The nanobody covered a patch of loops and short strands on its target, a thioesterase domain-containing protein from Alphaproteobacteria. The patch offered an exposed proline and tyrosine to pack against, with charged side chains around them. None of these binders was made or assayed, so all structures and binding outcomes here are computed.

Target sequence: MPSWGNILKRIEKGEMEKAPPHVTALNLYAGKLTVLEPGRIRYDWPVDPAYMNPVAVFGGYLATLADQTCSFALMTMLKDDQNFTTVDLQMHFFRPVTEGVLACEGHVLNVSKTQAYVEAVFTNGDGKLALKARAVERIIPA

Starting nanobody: QVQLVESGGGLVQAGGSLRLSCAASGSTSGIQVMGWYRQAPGKQRELVAAIFNTGGIAYADSVKGRFTLSRDNAKNTVYLQMNSLKPEDTAVYYCNVYVGGDYWGQGTQVTVSS

Structure prediction before any mutation:
Amino acid sequence: MPSWGNILKRIEKGEMEKAPPHVTALNLYAGKLTVLEPGRIRYDWPVDPAYMNPVAVFGGYLATLADQTCSFALMTMLKDDQNFTTVDLQMHFFRPVTEGVLACEGHVLNVSKTQAYVEAVFTNGDGKLALKARAVERIIPA
Amino acid sequence: QVQLVESGGGLVQAGGSLRLSCAASGSTSGIQVMGWYRQAPGKQRELVAAIFNTGGIAYADSVKGRFTLSRDNAKNTVYLQMNSLKPEDTAVYYCNVYVGGDYWGQGTQVTVSS
Repeated sequence: MPSWGNILKRIEKGEMEKAPPHVTALNLYAGKLTVLEPGRIRYDWPVDPAYMNPVAVFGGYLATLADQTCSFALMTMLKDDQNFTTVDLQMHFFRPVTEGVLACEGHVLNVSKTQAYVEAVFTNGDGKLALKARAVERIIPA
Repeated sequence: QVQLVESGGGLVQAGGSLRLSCAASGSTSGIQVMGWYRQAPGKQRELVAAIFNTGGIAYADSVKGRFTLSRDNAKNTVYLQMNSLKPEDTAVYYCNVYVGGDYWGQGTQVTVSS
């Protein structure tokens, strides 16, 4: 059974020596948690030019980061006998992401027995809003 | 296992410069990203700069134009040249390396006096 609290604390402290395979496969390793609180997380993602199209960071990759951000936020609220799966992820892009460090914040808006509503808000290094995401998570037995 | 040796911190007056270095040794084959984080008292740890295995470099907005990150691939060493230092740059600076997992240095103190 996953211990969500232990996993998150190790990620926050940078003590995780063997990341799950998807972190490496999707290059999620560059972002580090800087806030870890019940229902609220933040991590900073250094913009990797490898994920840019000719204009900006590819929107699909930003959705990958938003999915992780929402998932981390929900993990702060889950019991060890619970798991979850994303059933909806909606993205609204406001400004391009092209350089610097992207602040990725996740907030749990509501949790019931079987569902969670989670928001992600990404801010560019100049302090301006880049995107918002909304996730609906289905809570299931572990 | 990966070991990180940090050096170059210290006390400097505002407007001055420092150069940090971080040498990685041990199981260093396939390093994917190297960089620097910092943490000031009462503040959260923040990314300063990172260099990817593709050669791309990202800087925090607060240091862009003043700090330069570079890497010596043969030595698995990164350097952070910090120019035009401000009191707000005062923090413990931590080297970070990702190679199938995160490794962190012990930290080096940088103090910028007014």

Numbering runs sequentially along each chain, without an antibody scheme. At the start, the binder's framework Leu47 and CDR2 residues Ala50, Phe52 and Ala58 gathered around target Pro46, while its Gln32, Val33 and Tyr98 lay against target Tyr29. Salt bridges joined binder Asp102 to target Lys32 and binder Lys64 to target Glu99. Each variant was built from and compared with the reference, meaning the best design up to that point.

## Variant 1: position 52

Phenylalanine 52, whose ring lay across target Pro46, Val47 and Asp48, was mutated to asparagine. Computed binding fell sharply. No reliable binding pose emerged, probably because a small amide could not replace the ring's broad packing surface.

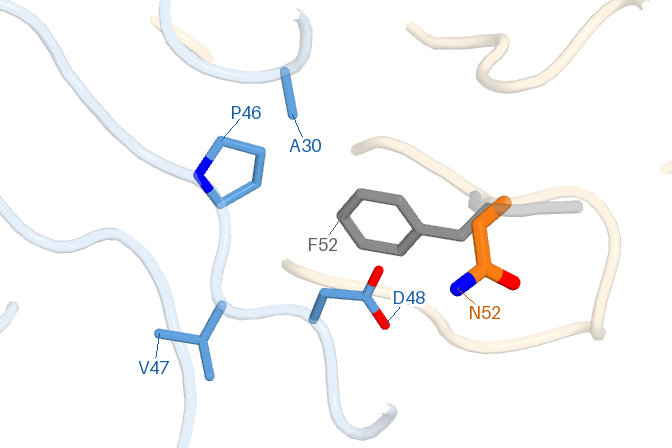
Phenylalanine 52 (gray) to asparagine (orange), overlaid on the reference pose, with target Ala30, Pro46, Val47 and Asp48 in blue. The close-ups each come from a single predicted structure, whose polar contacts are dashed; the text goes by what most predictions agree on, which may be fewer bonds.

## Variant 2: positions 33, 56 and 98

This variant combined valine 33 to isoleucine, glycine 56 to tryptophan and tyrosine 98 to aspartate. The valine and tyrosine had rested on target Tyr29, and the glycine had grazed target Pro49. The calculation strongly disfavored the set and could not place the binder with confidence. Added bulk at 56 or a charge replacing the ring at 98 may have been responsible.

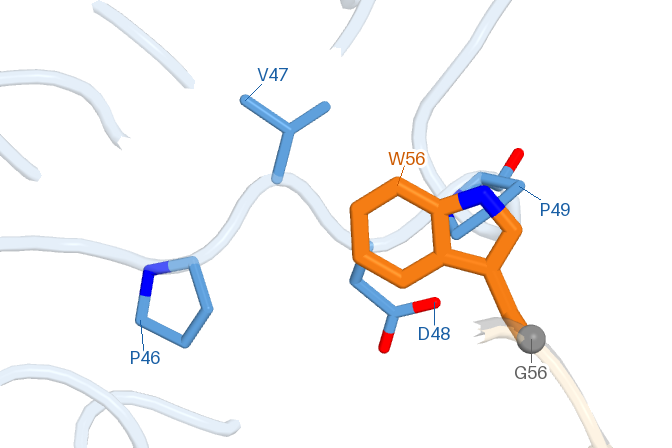
Glycine 56 to tryptophan, overlaid on the reference pose beside target Pro46 through Pro49.

## Variant 3: positions 52, 56 and 100

Phenylalanine 52 went to leucine and glycine 56 to proline, both along the target's Pro46 to Pro49 stretch. Glycine 100, which shared a backbone hydrogen bond with target Ala19, went to threonine. Computed binding dropped steeply, leaving no trustworthy pose. Losing the ring or constraining the CDR2 backbone could each explain that.

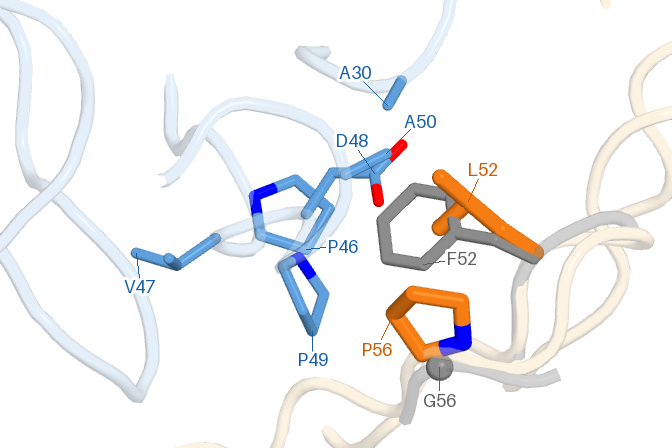
Phenylalanine 52 to leucine and glycine 56 to proline, superposed on the reference pose near target Ala30 and Pro46 through Ala50.

## Variant 4: position 52

Phenylalanine 52 to tryptophan enlarged the ring that sat on target Pro46, Val47 and Asp48. It was heavily disfavored by the calculation. There was no dependable complex to inspect, but the indole may have been too large for the site.

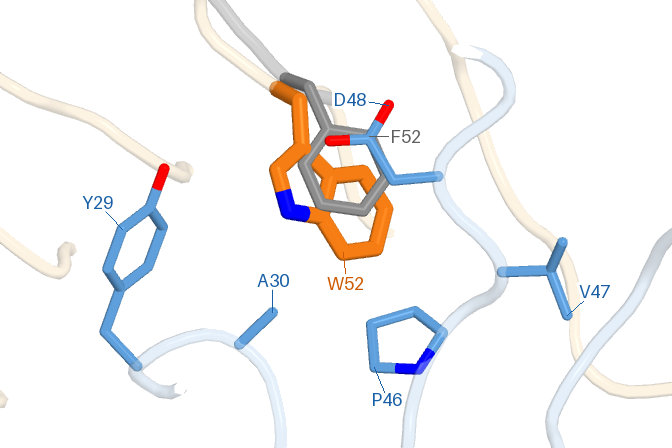
Phenylalanine 52 to tryptophan, laid onto the reference pose near target Tyr29, Ala30, Pro46 and Asp48.

## Variant 5: positions 33 and 100

Valine 33, against target Tyr29, was changed to arginine, and glycine 100, bonded to the backbone of target Ala19, to lysine. Computed binding went far down, and the pose became uncertain. A long cation at 33 might sit poorly near target Lys32, although the two mutations were not separated.

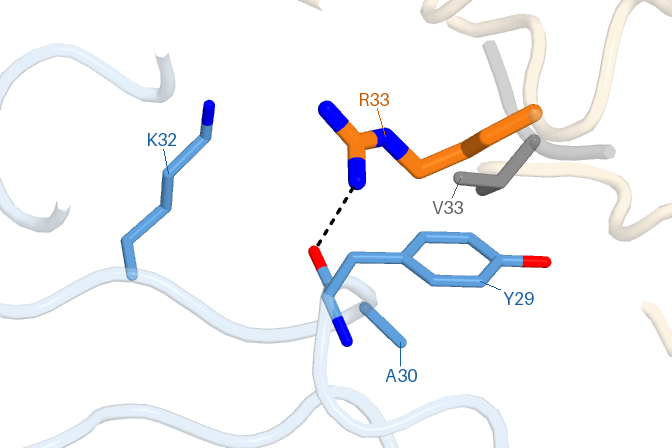
Valine 33 to arginine, with target Tyr29, Ala30 and Lys32.

## Variant 6: position 100

The sole mutation was glycine 100 to asparagine, at the CDR3 residue hydrogen-bonded to target Ala19. Computed binding stayed about level, and the reference was kept. The asparagine lost that bond and only brushed target Glu17, which suggested that neither the bond nor the glycine was essential.

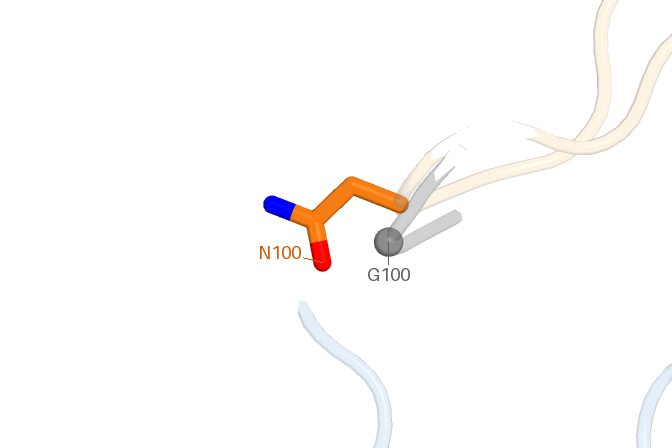
Glycine 100 to asparagine, with no target residue near enough to be drawn.

## Variant 7: positions 52, 96 and 98

Phenylalanine 52 to tyrosine came with asparagine 96 to histidine and tyrosine 98 to methionine. On the target, the old residues had respectively covered Pro46 through Asp48, skimmed Lys32 and leaned on Tyr29. The calculation disfavored the trio by a wide margin. With three mutations and no credible pose, the loss could not be assigned to any one.

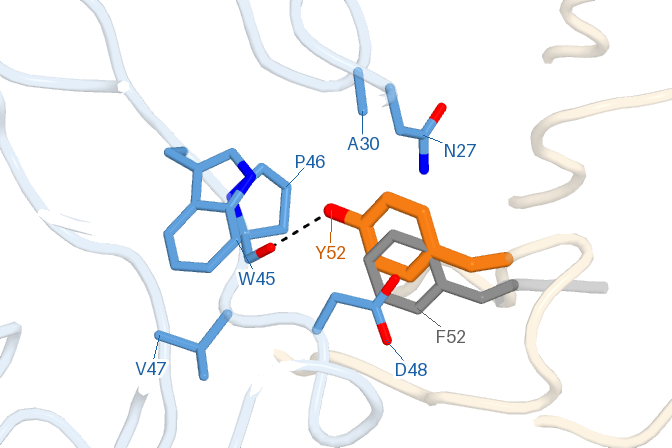
Phenylalanine 52 to tyrosine, with target Asn27, Ala30 and Trp45 through Asp48.

## Variant 8: positions 52, 58 and 102

Two neighbors of target Pro46 changed, phenylalanine 52 to leucine and alanine 58 to threonine. Aspartate 102, which touched target Gly14 and paired with target Lys32, went to glutamate. A large fall in computed binding followed, with no settled pose. Altered packing around the proline or a longer reach in the salt bridge were both plausible causes.

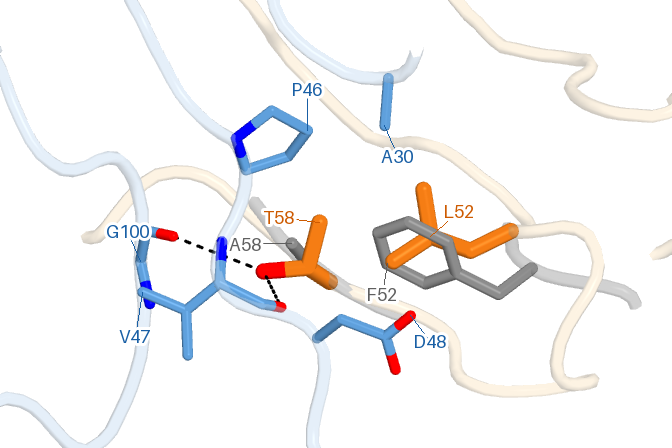
Phenylalanine 52 to leucine and alanine 58 to threonine, near target Ala30, Pro46, Asp48 and Gly100.

## Variant 9: position 54

Threonine 54, which rested against target Ala50, was mutated to isoleucine. Computed binding went down markedly, and the binder could not be reliably positioned. One packing contact hardly explained so large an effect, though a bigger side chain without a hydroxyl may have suited this fairly polar edge poorly.

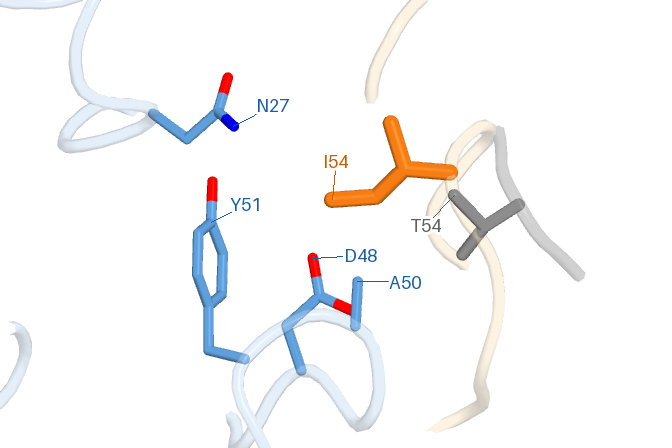
Threonine 54 to isoleucine, overlaid on the reference pose among target Asn27, Asp48, Ala50 and Tyr51.

## Variant 10: positions 52, 98 and 100

The mutations were phenylalanine 52 to tyrosine, tyrosine 98 to histidine and glycine 100 to aspartate. Their target partners had been Pro46 through Asp48, Tyr29 and the Ala19 backbone, respectively. The calculation favored this variant, and it became the reference.

Binder Tyr52 packed against target Ala30, Pro46 and Asp48 and added a hydrogen bond to the Pro46 backbone. Binder His98 stayed on target Tyr29, while Asp100 gave up the backbone bond and only grazed target Met16 and Glu17. Keeping a six-membered ring at 52 while adding a polar anchor was an attractive explanation. Yet the same tyrosine had been present in variant 7, so its companions evidently mattered.

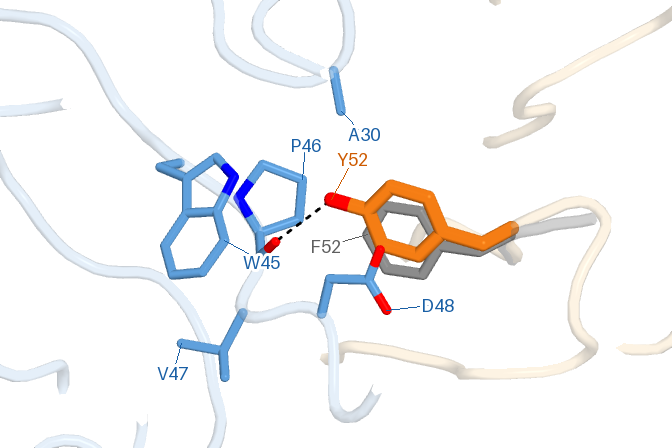
Phenylalanine 52 to tyrosine, beside target Ala30 and Trp45 through Asp48.

## Variant 11: positions 52, 101 and 102

Tyrosine 52 went to glutamine, glycine 101 to serine and aspartate 102 to tyrosine. The first had been anchored on target Pro46, the second lay lightly by target Met16 and Glu17, and the third paired with target Lys32. Computed binding plunged, and no convincing pose remained. Removing both the ring at 52 and the charge at 102 probably weakened two anchors at once.

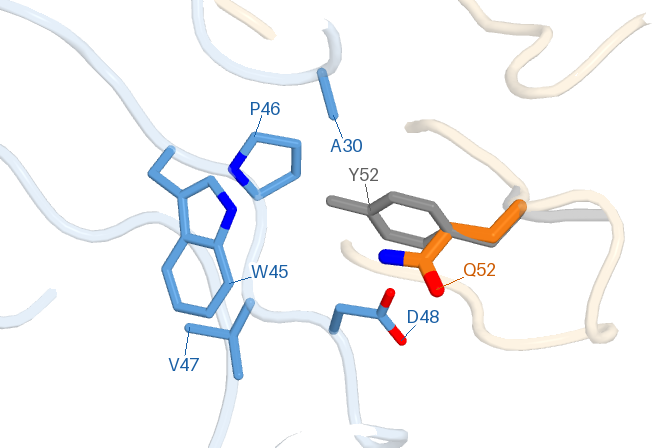
Tyrosine 52 to glutamine, superposed on the reference pose near target Ala30, Pro46 and Asp48.

## Variant 12: position 58

Alanine 58, packed against target Pro46, was changed to tyrosine. This was strongly disfavored by the calculation, which gave no well-defined complex. The likeliest reading was that a space fitting a methyl group could not take a phenol ring.

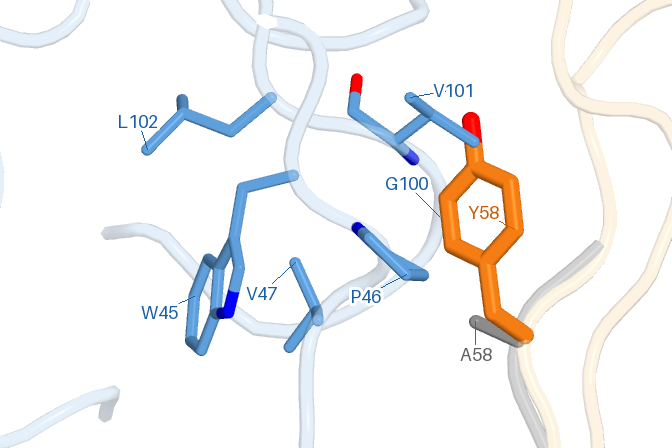
Alanine 58 to tyrosine, laid onto the reference pose near target Trp45, Pro46, Gly100 and Val101.

## Variant 13: positions 32 and 100

The binder's glutamine 32, on target Tyr29, was mutated to lysine, and its aspartate 100, at the fringe of target Met16 and Glu17, to isoleucine. Computed binding declined steeply. No secure pose was available to show why, though a branched hydrophobic residue might have suited the exposed CDR3 loop badly.

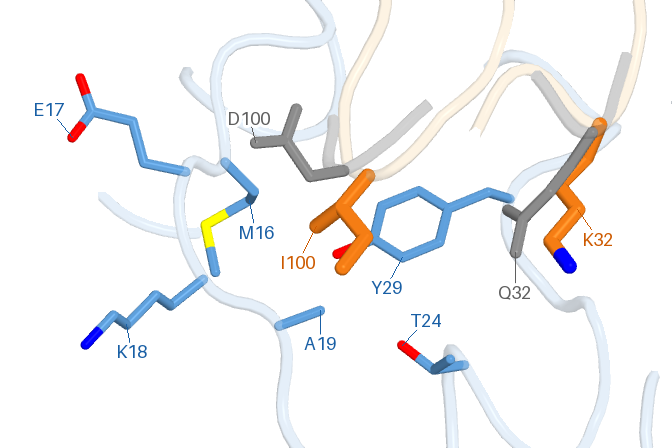
Aspartate 100 to isoleucine and glutamine 32 to lysine, with target Met16 through Ala19, Thr24 and Tyr29.

## Variant 14: positions 52 and 98

Tyrosine 52 to phenylalanine and histidine 98 to tyrosine restored the starting residues against target Pro46 and Tyr29, leaving binder Asp100 in place. Computed binding went down. Both rings still packed, but the hydrogen bond to the target Pro46 backbone was gone. The binder's Tyr52 and His98 therefore appeared to contribute as a pair, with their separate shares unresolved.

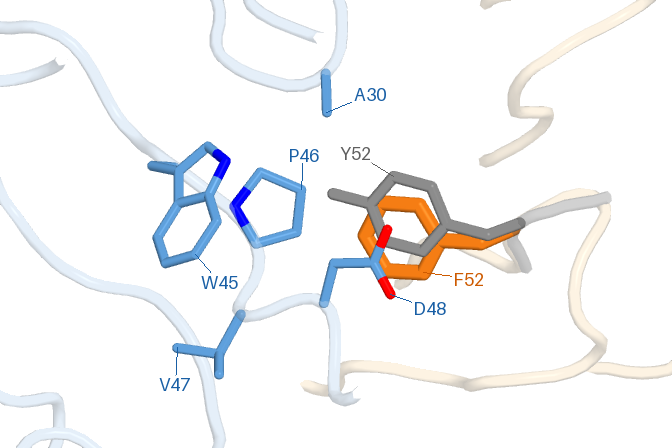
Tyrosine 52 to phenylalanine, with target Ala30 and Trp45 through Asp48.

## Variant 15: positions 33 and 101

Valine 33, on target Tyr29, went to isoleucine, and glycine 101, in marginal contact with target Met16 and Glu17, went to lysine. Computed binding rose, and both mutations were carried forward.

Binder Ile33 only skimmed target Ala30 and Pro46, whereas Lys101 lay against target Glu15, a complementary charge, though without a salt bridge. Nearby, binder His98 gained packing on target Gly14, and backbone-to-backbone hydrogen bonds formed from binder Asp100 to target Met16 and from binder Asp102 to target Lys13. The gain probably reflected CDR3 settling along this target segment, which either mutation could have encouraged.

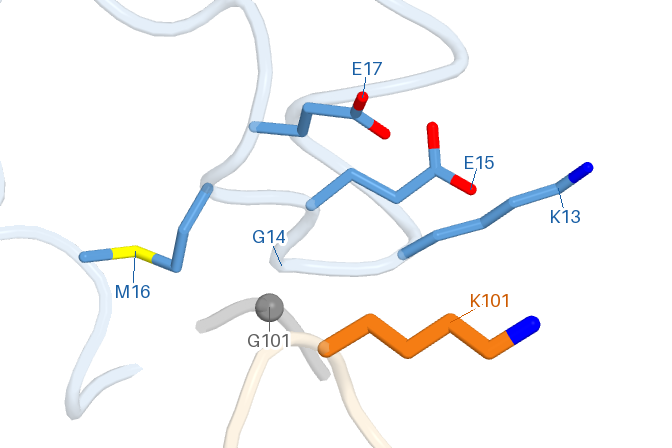
Glycine 101 to lysine, alongside target Lys13 through Glu17.

## Variant 16: position 32

The binder's glutamine 32, by now only brushing target Asn27, was changed to arginine. The variant was favored by the calculation and replaced the reference. The arginine made just glancing contacts with target Met16, Thr24 and Asn27, but binder His98 gained a hydrogen bond to the backbone of target Gly14. The benefit may thus have been indirect, through the seating of CDR3.

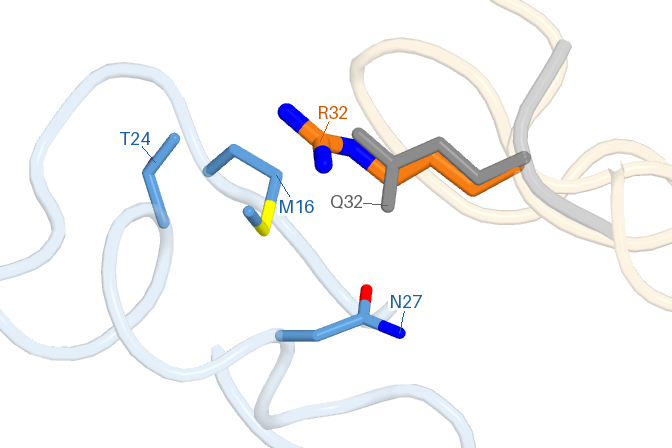
Glutamine 32 to arginine, with target Met16, Thr24 and Asn27.

## Variant 17: position 102

Aspartate 102, which held a salt bridge to target Lys32 and a backbone hydrogen bond to target Lys13, was mutated to leucine. The calculation disfavored it severely and found no reliable pose. Leucine has a similar branched shape but no charge, so the carboxylate was probably what mattered beside these lysines.

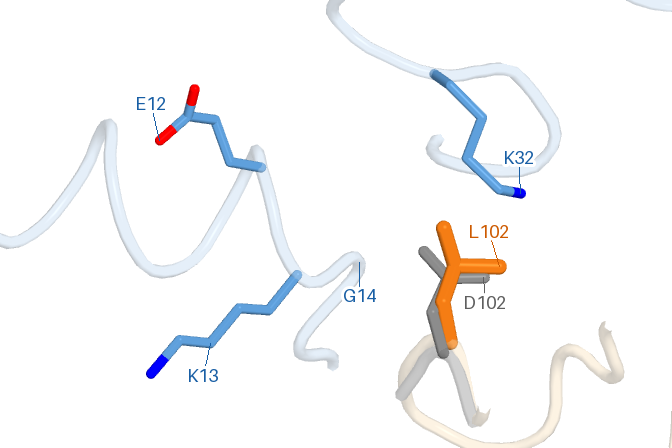
Aspartate 102 to leucine, overlaid on the reference pose near target Glu12, Lys13, Gly14 and Lys32.

## Variant 18: positions 32 and 54

Arginine 32 to tyrosine was paired with threonine 54 to arginine. Both old residues had made only light contacts, the first with target Met16, Thr24 and Asn27, the second with target Asp48 and Ala50. Computed binding decreased, so the reference stood.

Binder Tyr32 packed against target Asn27 and Tyr29, while Arg54 merely grazed target Asn27, Asp48, Ala50 and Tyr51. The hydrogen bond from binder His98 to target Gly14 disappeared, consistent with Arg32 having supported it, although the mutation at 54 may also have carried a cost.

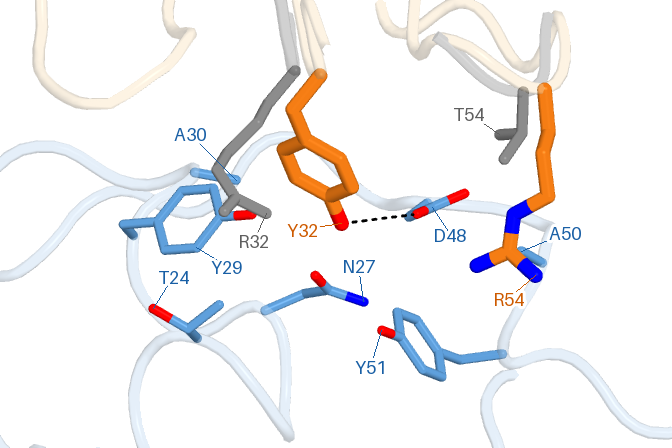
Arginine 32 to tyrosine and threonine 54 to arginine, near target Asn27, Tyr29, Asp48 and Ala50.

## The final design and what the target wants

The best design was variant 16, with computed binding far above that of the start. It carried six mutations: glutamine 32 to arginine, valine 33 to isoleucine, phenylalanine 52 to tyrosine, tyrosine 98 to histidine, glycine 100 to aspartate and glycine 101 to lysine.

Final sequence: QVQLVESGGGLVQAGGSLRLSCAASGSTSGIRIMGWYRQAPGKQRELVAAIYNTGGIAYADSVKGRFTLSRDNAKNTVYLQMNSLKPEDTAVYYCNVHVDKDYWGQGTQVTVSS

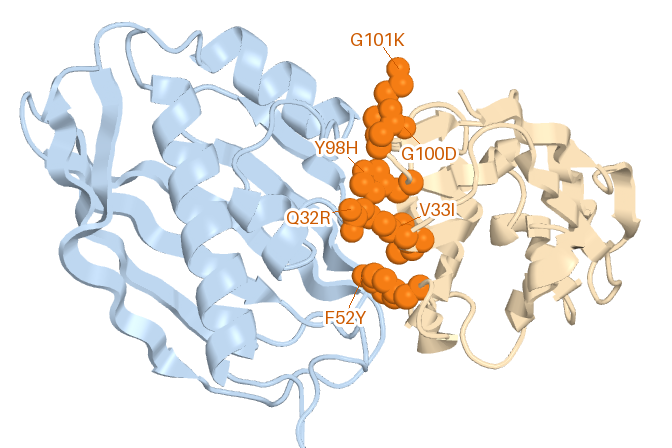
The whole final complex, with the target pale blue, the binder pale orange and the side chains that differ from the start as orange spheres.

The predictions favored a close fit around target Pro46, supplied by the binder's Leu47, a small alanine at 58 and a six-membered aromatic ring at 52. The preferred form was Tyr52, bonded to the target backbone and accompanied by His98. They also favored aspartate at binder position 102 against target Lys32, with the binder's Tyr37, Asn96 and Trp104 around that lysine. The salt bridge from binder Lys64 to target Glu99 persisted but was never probed.

Along target Lys13 to Met16, the favored CDR3 made hydrogen bonds to the target backbone through His98, Asp100 and Asp102 and set Lys101 against target Glu15, perhaps helped by binder Arg32. Close packing on target Tyr29 was no longer part of the final interface.

The single mutations argued against asparagine or tryptophan at binder position 52, isoleucine at 54, a large ring at 58 and a hydrophobic replacement for Asp102. Overall, the predictions favored preserving the fit on the target's proline and lysine while adding hydrogen bonds to its exposed backbone.